Designing a minibinder against Paracoccus IalB

The starting design is a 63-residue minibinder that sits against the strands and neighboring loops of its target, the Paracoccus invasion protein IalB.

Target sequence: MPLSFRPGRALMALLLVLPSAAAAQQDPMQLCVNSCLFHHGPATNPAYEACVARQCVEAPAPPRAAQPAKPQAQGWTTGTADGGKTHLARVRSGRLELLYMCQRGSQGLVAVRGMAGSTGSMRIGIDGRRIPQPFAAKDGLRATPAPSGSALLGGLLTGGRVELADDRGQGVLPLAGSGQAIRAALAACGLRP

Starting binder sequence: MAIIRPGEPLSQLDKISKDFPEDVKKEIKRMLKEGYDTVIAYYDEKQKRWVVIGLSDEEEEEQ

Co-folded model of the target and the binder:
């Protein structure tokens, strides 16, 4: 009696059961509003209105967030500044911008534009992993060392995304193409990764 | 690392750059006079030298 299983019928039955999640496709807005009703009802309660306004309706997107649909603006580019002394690799998405910068004979740094929080709250991460970095800050600019062999430079060269956060906000920049752009700047500066 | 912007009072600039070598201070002032809106100055510990980098909103990106 070697047959412990009848795979032909059991296999077909298992495949037919998989799409039972159709009931979970209820409109996320309705689920959110119902949650606010359960916790803060009735609908005349000011706390209910605050709950819905905060959690169930995205605030009217700021102009930059309302138009995030331009994926082609996320390419890494290279450049120079100061008569060719400074070599750059950078990426921008909306108002958030990250640059790697170096000069021949010196180690490079990373600058960030578009962050407005306190310097002490500034964080940078690669693919969800925080990299401890000291930041200098003035107005909307943040800067941190990124020497050859550092975790930050290595992460920018090989990662998929960079995350930036502070006590005022957060954002993400793609790293697709970062390797070629940053290595071009490194080569121009005579630096190894 | 120090970040310097135009419009800083000169007394504040002198305090920020108090320990900088004179050639570094001169370079910072040159860049601000030339219209850079931000200057970053830092000491490269591996190379034992100061680095001064100017930035502007309209950086020279054409290459």
């Amino acid at each position: 009696m070697p047959l412990s299983f009848r795979p032909g019928r059991a296999l077909m039955a298992l495949l037919l059961v998989l799409p039972s999640a159709a009931a979970a496709q209820q409109d996320p807005m309705q689920l959110c509003v119902n949650s606010c009703l359960f916790h803060h009802g009735p609908a005349t309660n000011p706390a209910y209105e605050a709950c819905v306004a905060r959690q169930c309706v995205e605030a009217p997107a700021p102009p930059r967030a309302a138009q995030p649909a331009k994926p082609q603006a996320q390419g890494w580019t290279t450049g120079t500044a100061d008569g060719g002394k400074t070599h750059l690799a950078r990426v921008r998405s909306g108002r958030l911008e990250l640059l790697y910068m170096c000069q021949r004979g010196s180690q490079g740094l990373v600058a960030v534009r578009g962050m407005a929080g306190s310097t002490g709250s500034m964080r940078i991460g690669i693919d969800g992993r925080r990299i401890p970095q000291p930041f200098a800050a003035k107005d909307g600019l943040r800067a941190t060392p990124a020497p050859s062999g550092s975790a930050l430079l290595g992460g920018l060269l090989t990662g998929g995304r960079v995350e930036l956060a502070d006590d005022r906000g957060q954002g993400v920049l793609p790293l697709a193409g970062s390797g070629q752009a940053i290595r071009a700047a490194l080569a121009a500066c005579g630096l190894r990764p | 690392m120090a970040i310097i912007r135009p419009g800083e009072p000169l007394s504040q600039l002198d305090k920020i750059s108090k320990d900088f070598p004179e050639d570094v201070k001169k370079e910072i002032k040159r860049m601000l006079k030339e219209g850079y809106d931000t200057v970053i100055a830092y000491y490269d510990e591996k190379q034992k030298r100061w680095v001064v980098i100017g930035l502007s909103d309209e950086e020279e990106e054409e290459q």

The binder's M1, I3, I40, I53 and L55 cover a largely nonpolar target surface that includes M101, L109, A136, L141 and A143. Around it, binder R5 and E8 form salt bridges with target D139 and K138, binder Y36 hydrogen bonds to target D82, and binder Y42 and D44 bond to the backbone of target Q107.

All structures and binding effects here are model predictions, not experimental findings. Each candidate is compared with the baseline, the best design so far, and substitutions always refer to the binder.

In the second helix, M31 only grazes target D82. Is the M31K candidate worse at binding than the baseline?

Prediction: No, it is better, and M31K is carried forward. The lysine forms a salt bridge with D82, which probably outweighs the repulsion from nearby target K85. Elsewhere, binder R49 gains a hydrogen bond to the backbone of target G105, and binder I53 reaches target T86.

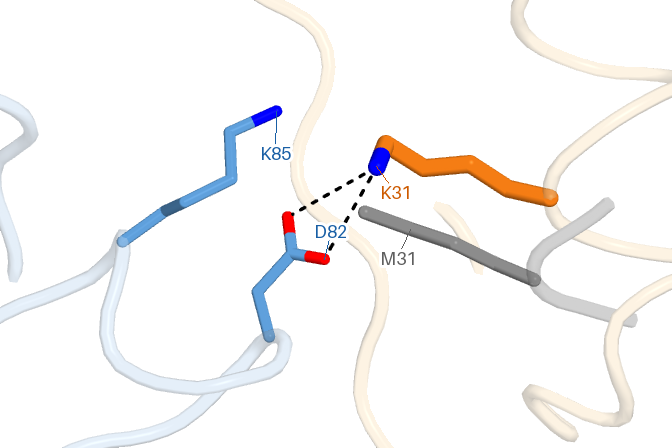
M31K beside target D82 and K85, with the old side chain gray, the new one orange and target residues blue. Only one of the repeated predictions is pictured each time, with dashes for its possible hydrogen bonds; the text goes by what most predictions agree on, which may be fewer bonds.

The N-terminal M1 rests against target A136, A143, T144 and P145. Does M1Y improve recognition of the target?

Prediction: No, recognition worsens greatly. Tyrosine keeps those neighbors and adds target L109, so the contacts do not explain the loss. A rigid, polar-tipped ring may fit this patch less comfortably than flexible methionine.

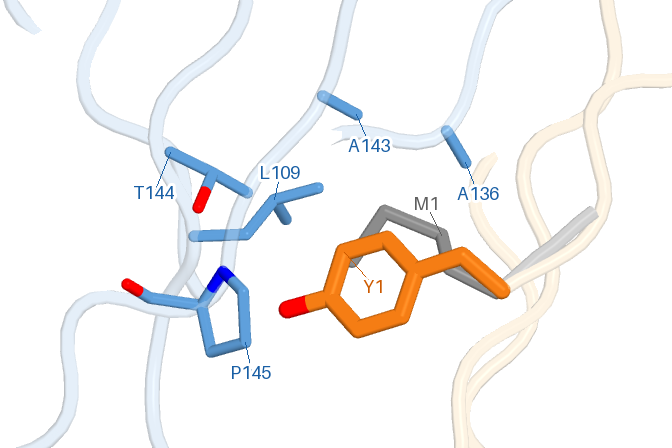
M1Y with target L109, A136, A143, T144 and P145.

R49, in the third strand, hydrogen bonds to the backbone of target G105. Is R49E expected to keep, gain or lose binding?

Prediction: It is likely to lose a great deal. Glutamate merely brushes target G105 and S106. Arginine can donate a hydrogen bond to a backbone carbonyl and glutamate cannot, which plausibly contributes to the loss.

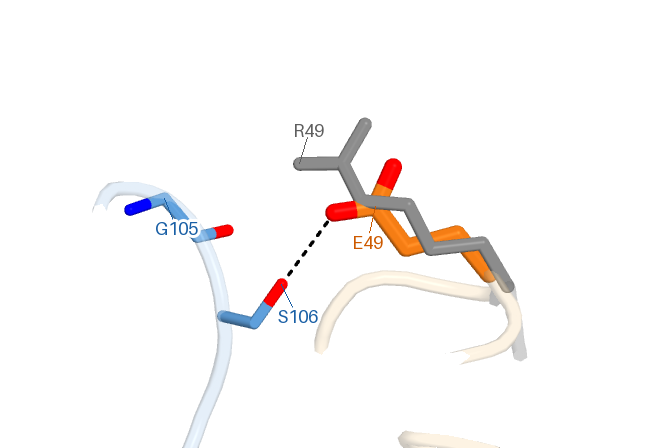
R49E near target G105 and S106.

P6 lies in a loop and has no lasting contact with the target. Would P6K tighten or loosen the grip?

Prediction: Neither, likely, so proline stays. Lysine also finds no partner, which probably explains why the added charge matters little.

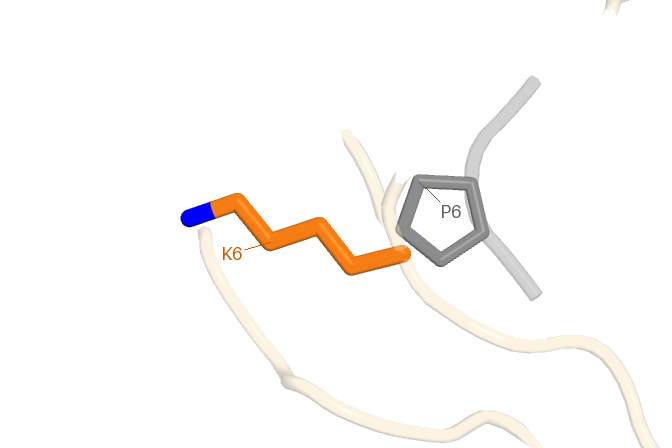
P6K, with no target residue close enough to show.

D44 in the second strand and K46 in the following loop both lie against target Q107, with D44 bonding to its backbone. G54 in the third strand bonds through its backbone to target D82, and the terminal Q63 pairs backbones with target T78. Would switching to D44L+K46Y+G54R+Q63N improve the design?

Prediction: No, it is a large setback, with no reliable bound arrangement. Leucine cannot make aspartate's side-chain hydrogen bond, and arginine may crowd the space around glycine, but no single substitution can be blamed.

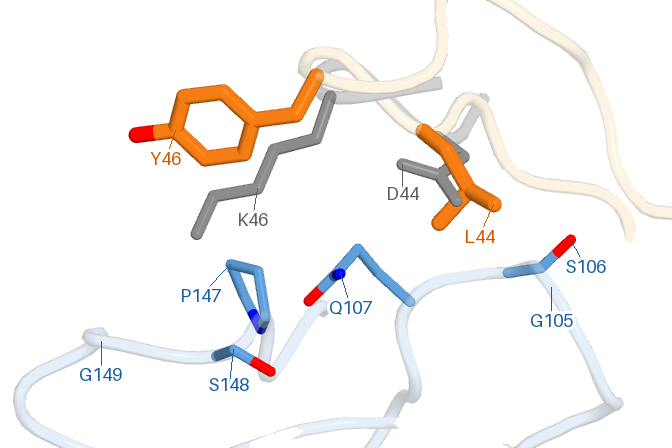
D44L and K46Y overlaid on the baseline's pose, near target G105 to Q107 and P147 to G149.

E59, in the third helix, leans on target A81 and D82 and hydrogen bonds to the backbone of G83. Is E59G worse at binding than the baseline?

Prediction: No, it is about equivalent, and it is not adopted. Glycine gives up those contacts and only skims target T80, suggesting that the glutamate contributes little overall.

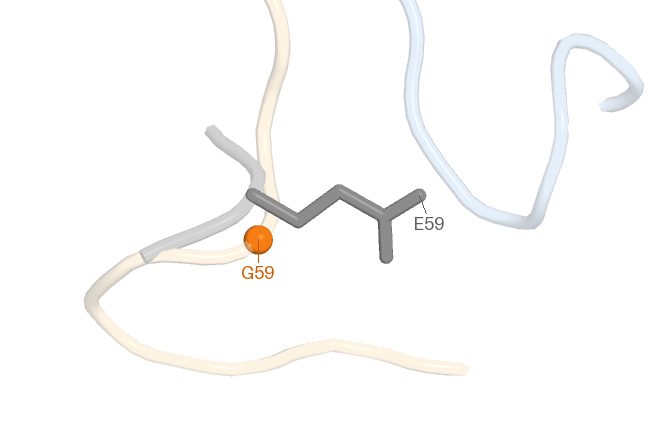
E59G, with no target residue near enough to draw.

A2 in the first strand and I16 in the first helix make no consistent target contact. In the loop after the second strand, K46 rests on target Q107, while Q47 lightly touches G105 and S106. Does A2I+I16E+K46Q+Q47N improve recognition?

Prediction: Yes, recognition improves, and all four substitutions join M31K in the baseline. E16 forms a salt bridge with target K138. Q46 still lies against Q107 and hydrogen bonds to it and to the backbone of target S148. I2 stays clear of the target and N47 remains marginal. The new polar bonds are the likeliest explanation, though neither E16 nor Q46 is tested alone.

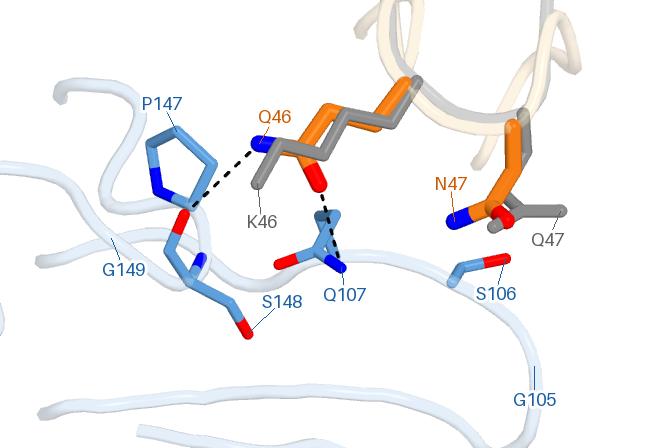
K46Q and Q47N beside target G105 to Q107 and P147 to G149.

I2 has no target partner, whereas its neighbor I3 nestles among target A136, A137, K138, L141 and R142. D44 contacts target S106 and Q107, and the G54 backbone bonds to target D82. Should I2V+I3Q+D44Q+G54N keep, gain or lose binding?

Prediction: It is likely to lose heavily, and no dependable pose emerges. Glutamine at position 3 may be too polar for its surroundings, but the changes at 44 and 54 are also suspects.

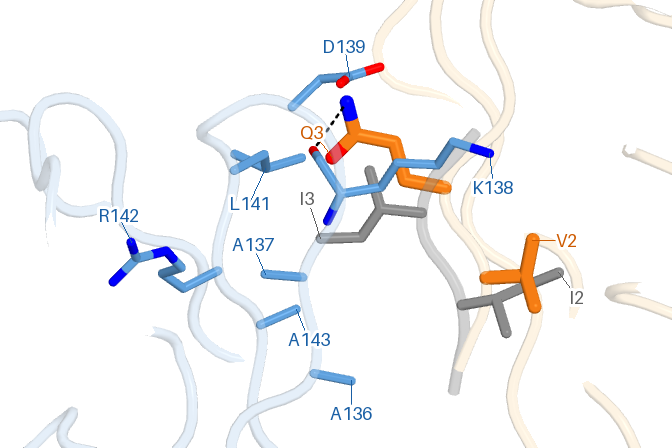
I3Q and I2V with target A136 to D139 and L141 to A143.

In the current baseline, E59 lies against target A81 and D82 and bonds to the backbones of D82 and G83. Would E59G tighten or loosen the grip here?

Prediction: Neither, likely, and E59 stays. Glycine barely reaches that stretch. Meanwhile binder E61 pairs backbones with target T80, and binder E62 forms a salt bridge with target R90 as binder E60 loses its bond there. This end of the binder seems able to settle in several ways.

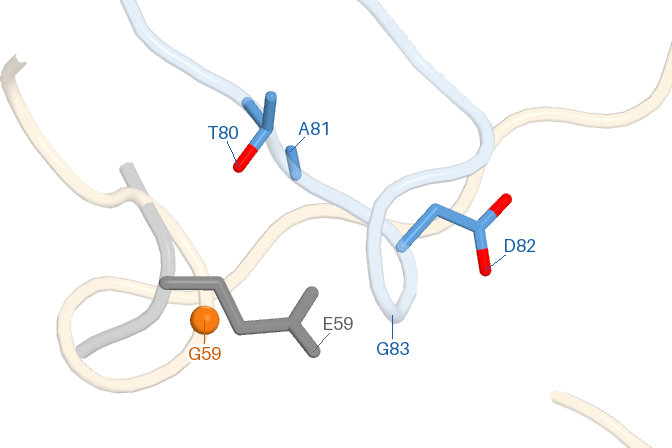
E59G alongside target T80, A81, D82 and G83.

The loop residue Y36 rests on target D82 and hydrogen bonds to it, and L55 in the third strand covers target M101. Toward the C-terminus, D57 just reaches target R113, and E62 skims T78 to T80. Would Y36V+L55M+D57G+E62D be an improvement?

Prediction: No, it is a setback. M55 keeps M101 and adds target L141, but V36 hardly touches D82, and G57 and D62 lose contact. The binder shifts, breaking the G54 bond to D82 and bringing its own E34 near that like-charged residue. Poorer pairing around D82 is a plausible cause, though the substitutions cannot be separated.

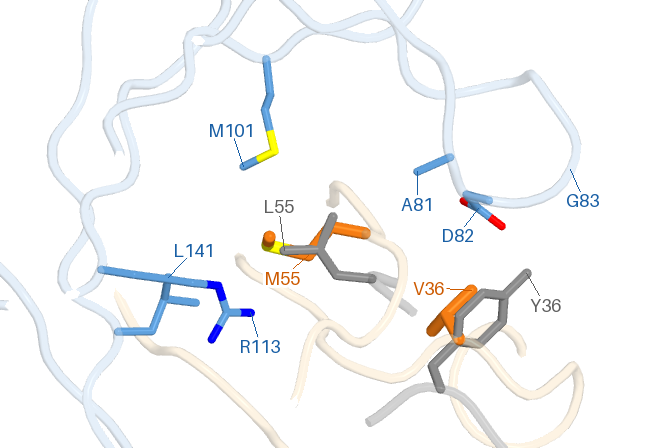
L55M and Y36V with target A81 to G83, M101, R113 and L141.

D44 and Q46 both hydrogen bond to target Q107, and Q46 also bonds to S148. In the third helix, E60 contacts target L88, bonds through its backbone to R90 and forms a salt bridge with R113. Q63 grazes target T78 to T80. Is D44H+Q46I+E60Q+Q63W worse at binding?

Prediction: Yes, it is far worse, with no trustworthy pose. Isoleucine lacks glutamine's hydrogen-bonding amide, and Q60 lacks the charge for a salt bridge. Either could matter, as could replacing D44.

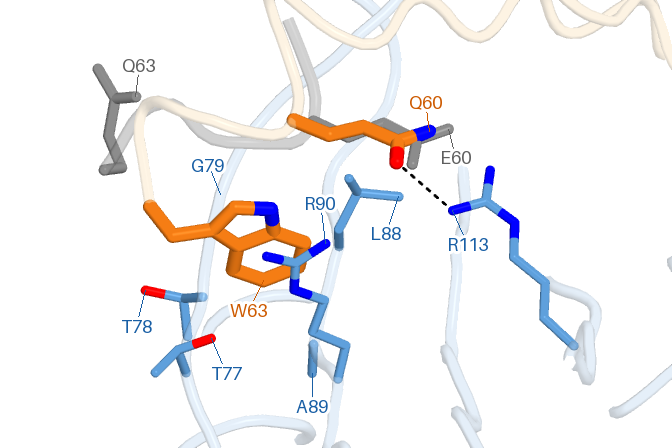
Q63W and E60Q near target T77 to G79, L88 to R90 and R113.

D14, in the first helix, has no persistent target contact. Does D14E improve recognition?

Prediction: No, recognition is essentially unaffected, and D14 remains. The longer side chain keeps the charge and still does not engage the target.

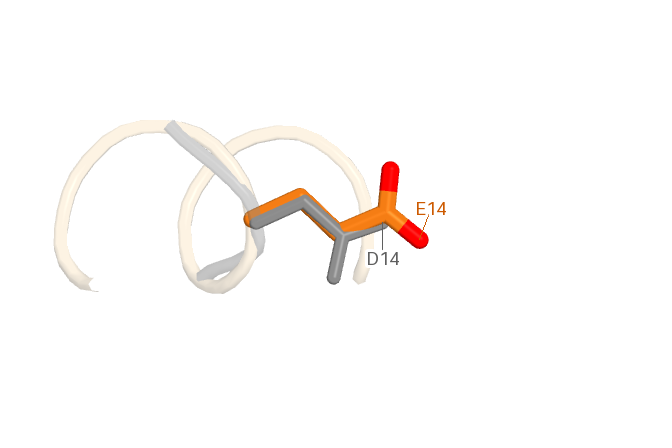
D14E, with no target residue within drawing range.

E8 in the first loop and E16 in the first helix each form a salt bridge with target K138. I40 in the second strand sits on target L109, and E61 in the third helix brushes R90. Is E8D+E16D+I40P+E61M expected to keep, gain or lose binding?

Prediction: It is likely to lose substantially. D8 retains its salt bridge, but D16 does not. P40 still touches L109, and M61 spreads over target T77 to G79 and R90. The pose shifts, with binder Y42 trading its bond to target Q107 for one to G108. Proline may distort the strand and aspartate may be too short at 16, but neither effect is isolated.

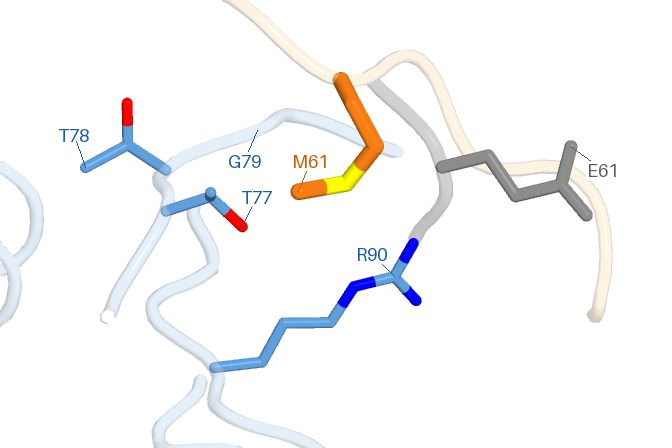
E61M against target T77, T78, G79 and R90.

T38, in the second strand, makes only glancing contact with target L141. Would T38S tighten or loosen the grip?

Prediction: Neither, likely, so threonine stays. Serine touches L141 just as lightly, suggesting that the missing methyl group does little at the interface.

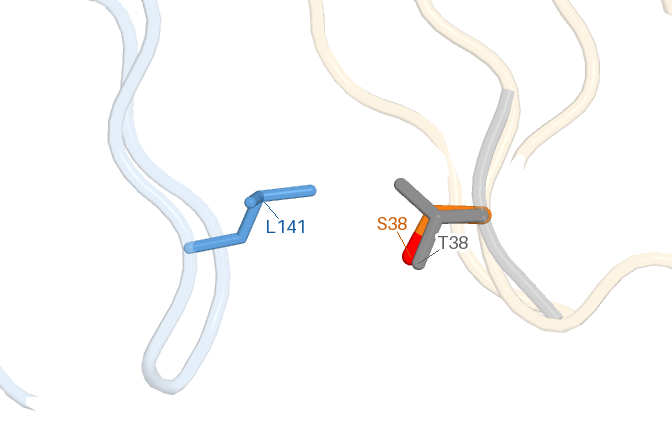
T38S next to target L141.

E61 lies at the fringe of the interface, scarcely touching target R90. Would swapping it for aspartate, E61D, improve the design?

Prediction: No, it is a lateral change and is not adopted. Aspartate preserves both the charge and the faint contact, which probably accounts for the tie.

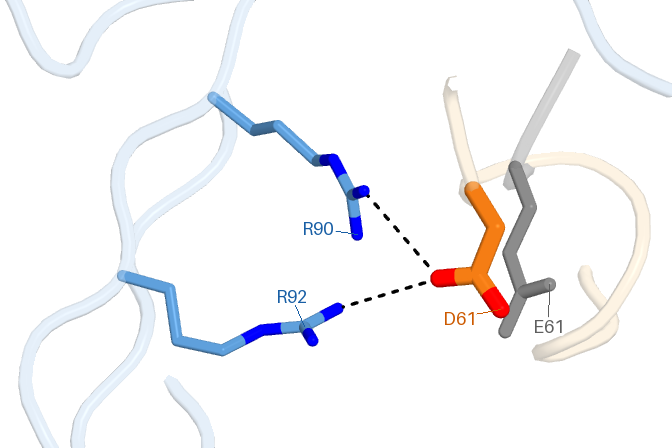
E61D near target R90 and R92.

The best design overall carries A2I+I16E+M31K+K46Q+Q47N. It has a confidently modelled interface and is predicted to bind far better than the starting design.

Final binder sequence: MIIIRPGEPLSQLDKESKDFPEDVKKEIKRKLKEGYDTVIAYYDEQNKRWVVIGLSDEEEEEQ

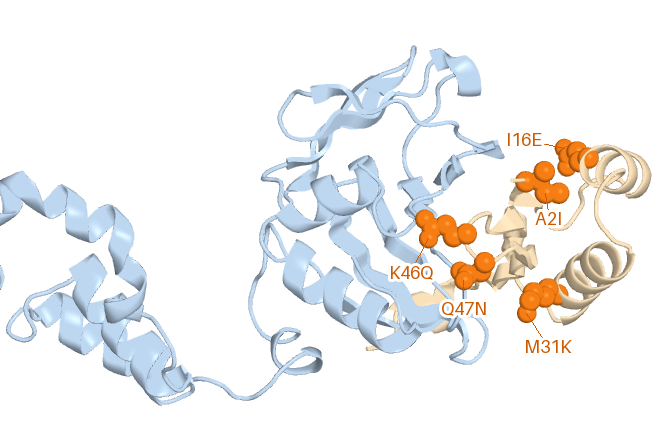
The final complex, with the target pale blue, the binder pale orange and side chains that differ from the start as orange spheres.

The predictions favor a binder with a nonpolar center and well-matched polar edges. Binder M1, I3, I40, I53 and L55 supply the central packing, with methionine strongly preferred to tyrosine at position 1. At the edges, the favored design places lysine at 31 against target D82, glutamates at 8 and 16 against target K138, and hydrogen-bonding Y42, D44, Q46 and R49 along the target loop from G105 to Q107. Positions 1, 31 and 49 have the firmest evidence, because each is changed alone. Positions 6, 14, 38, 59 and 61 tolerate the single substitutions tried.

The predictions argue against tyrosine at 1 and glutamate at 49. They also suggest caution over replacing D44 or G54, putting a polar residue at 3 or proline at 40, and removing the Y36 bond to target D82, although these changes fare badly only in combinations where the cause remains uncertain.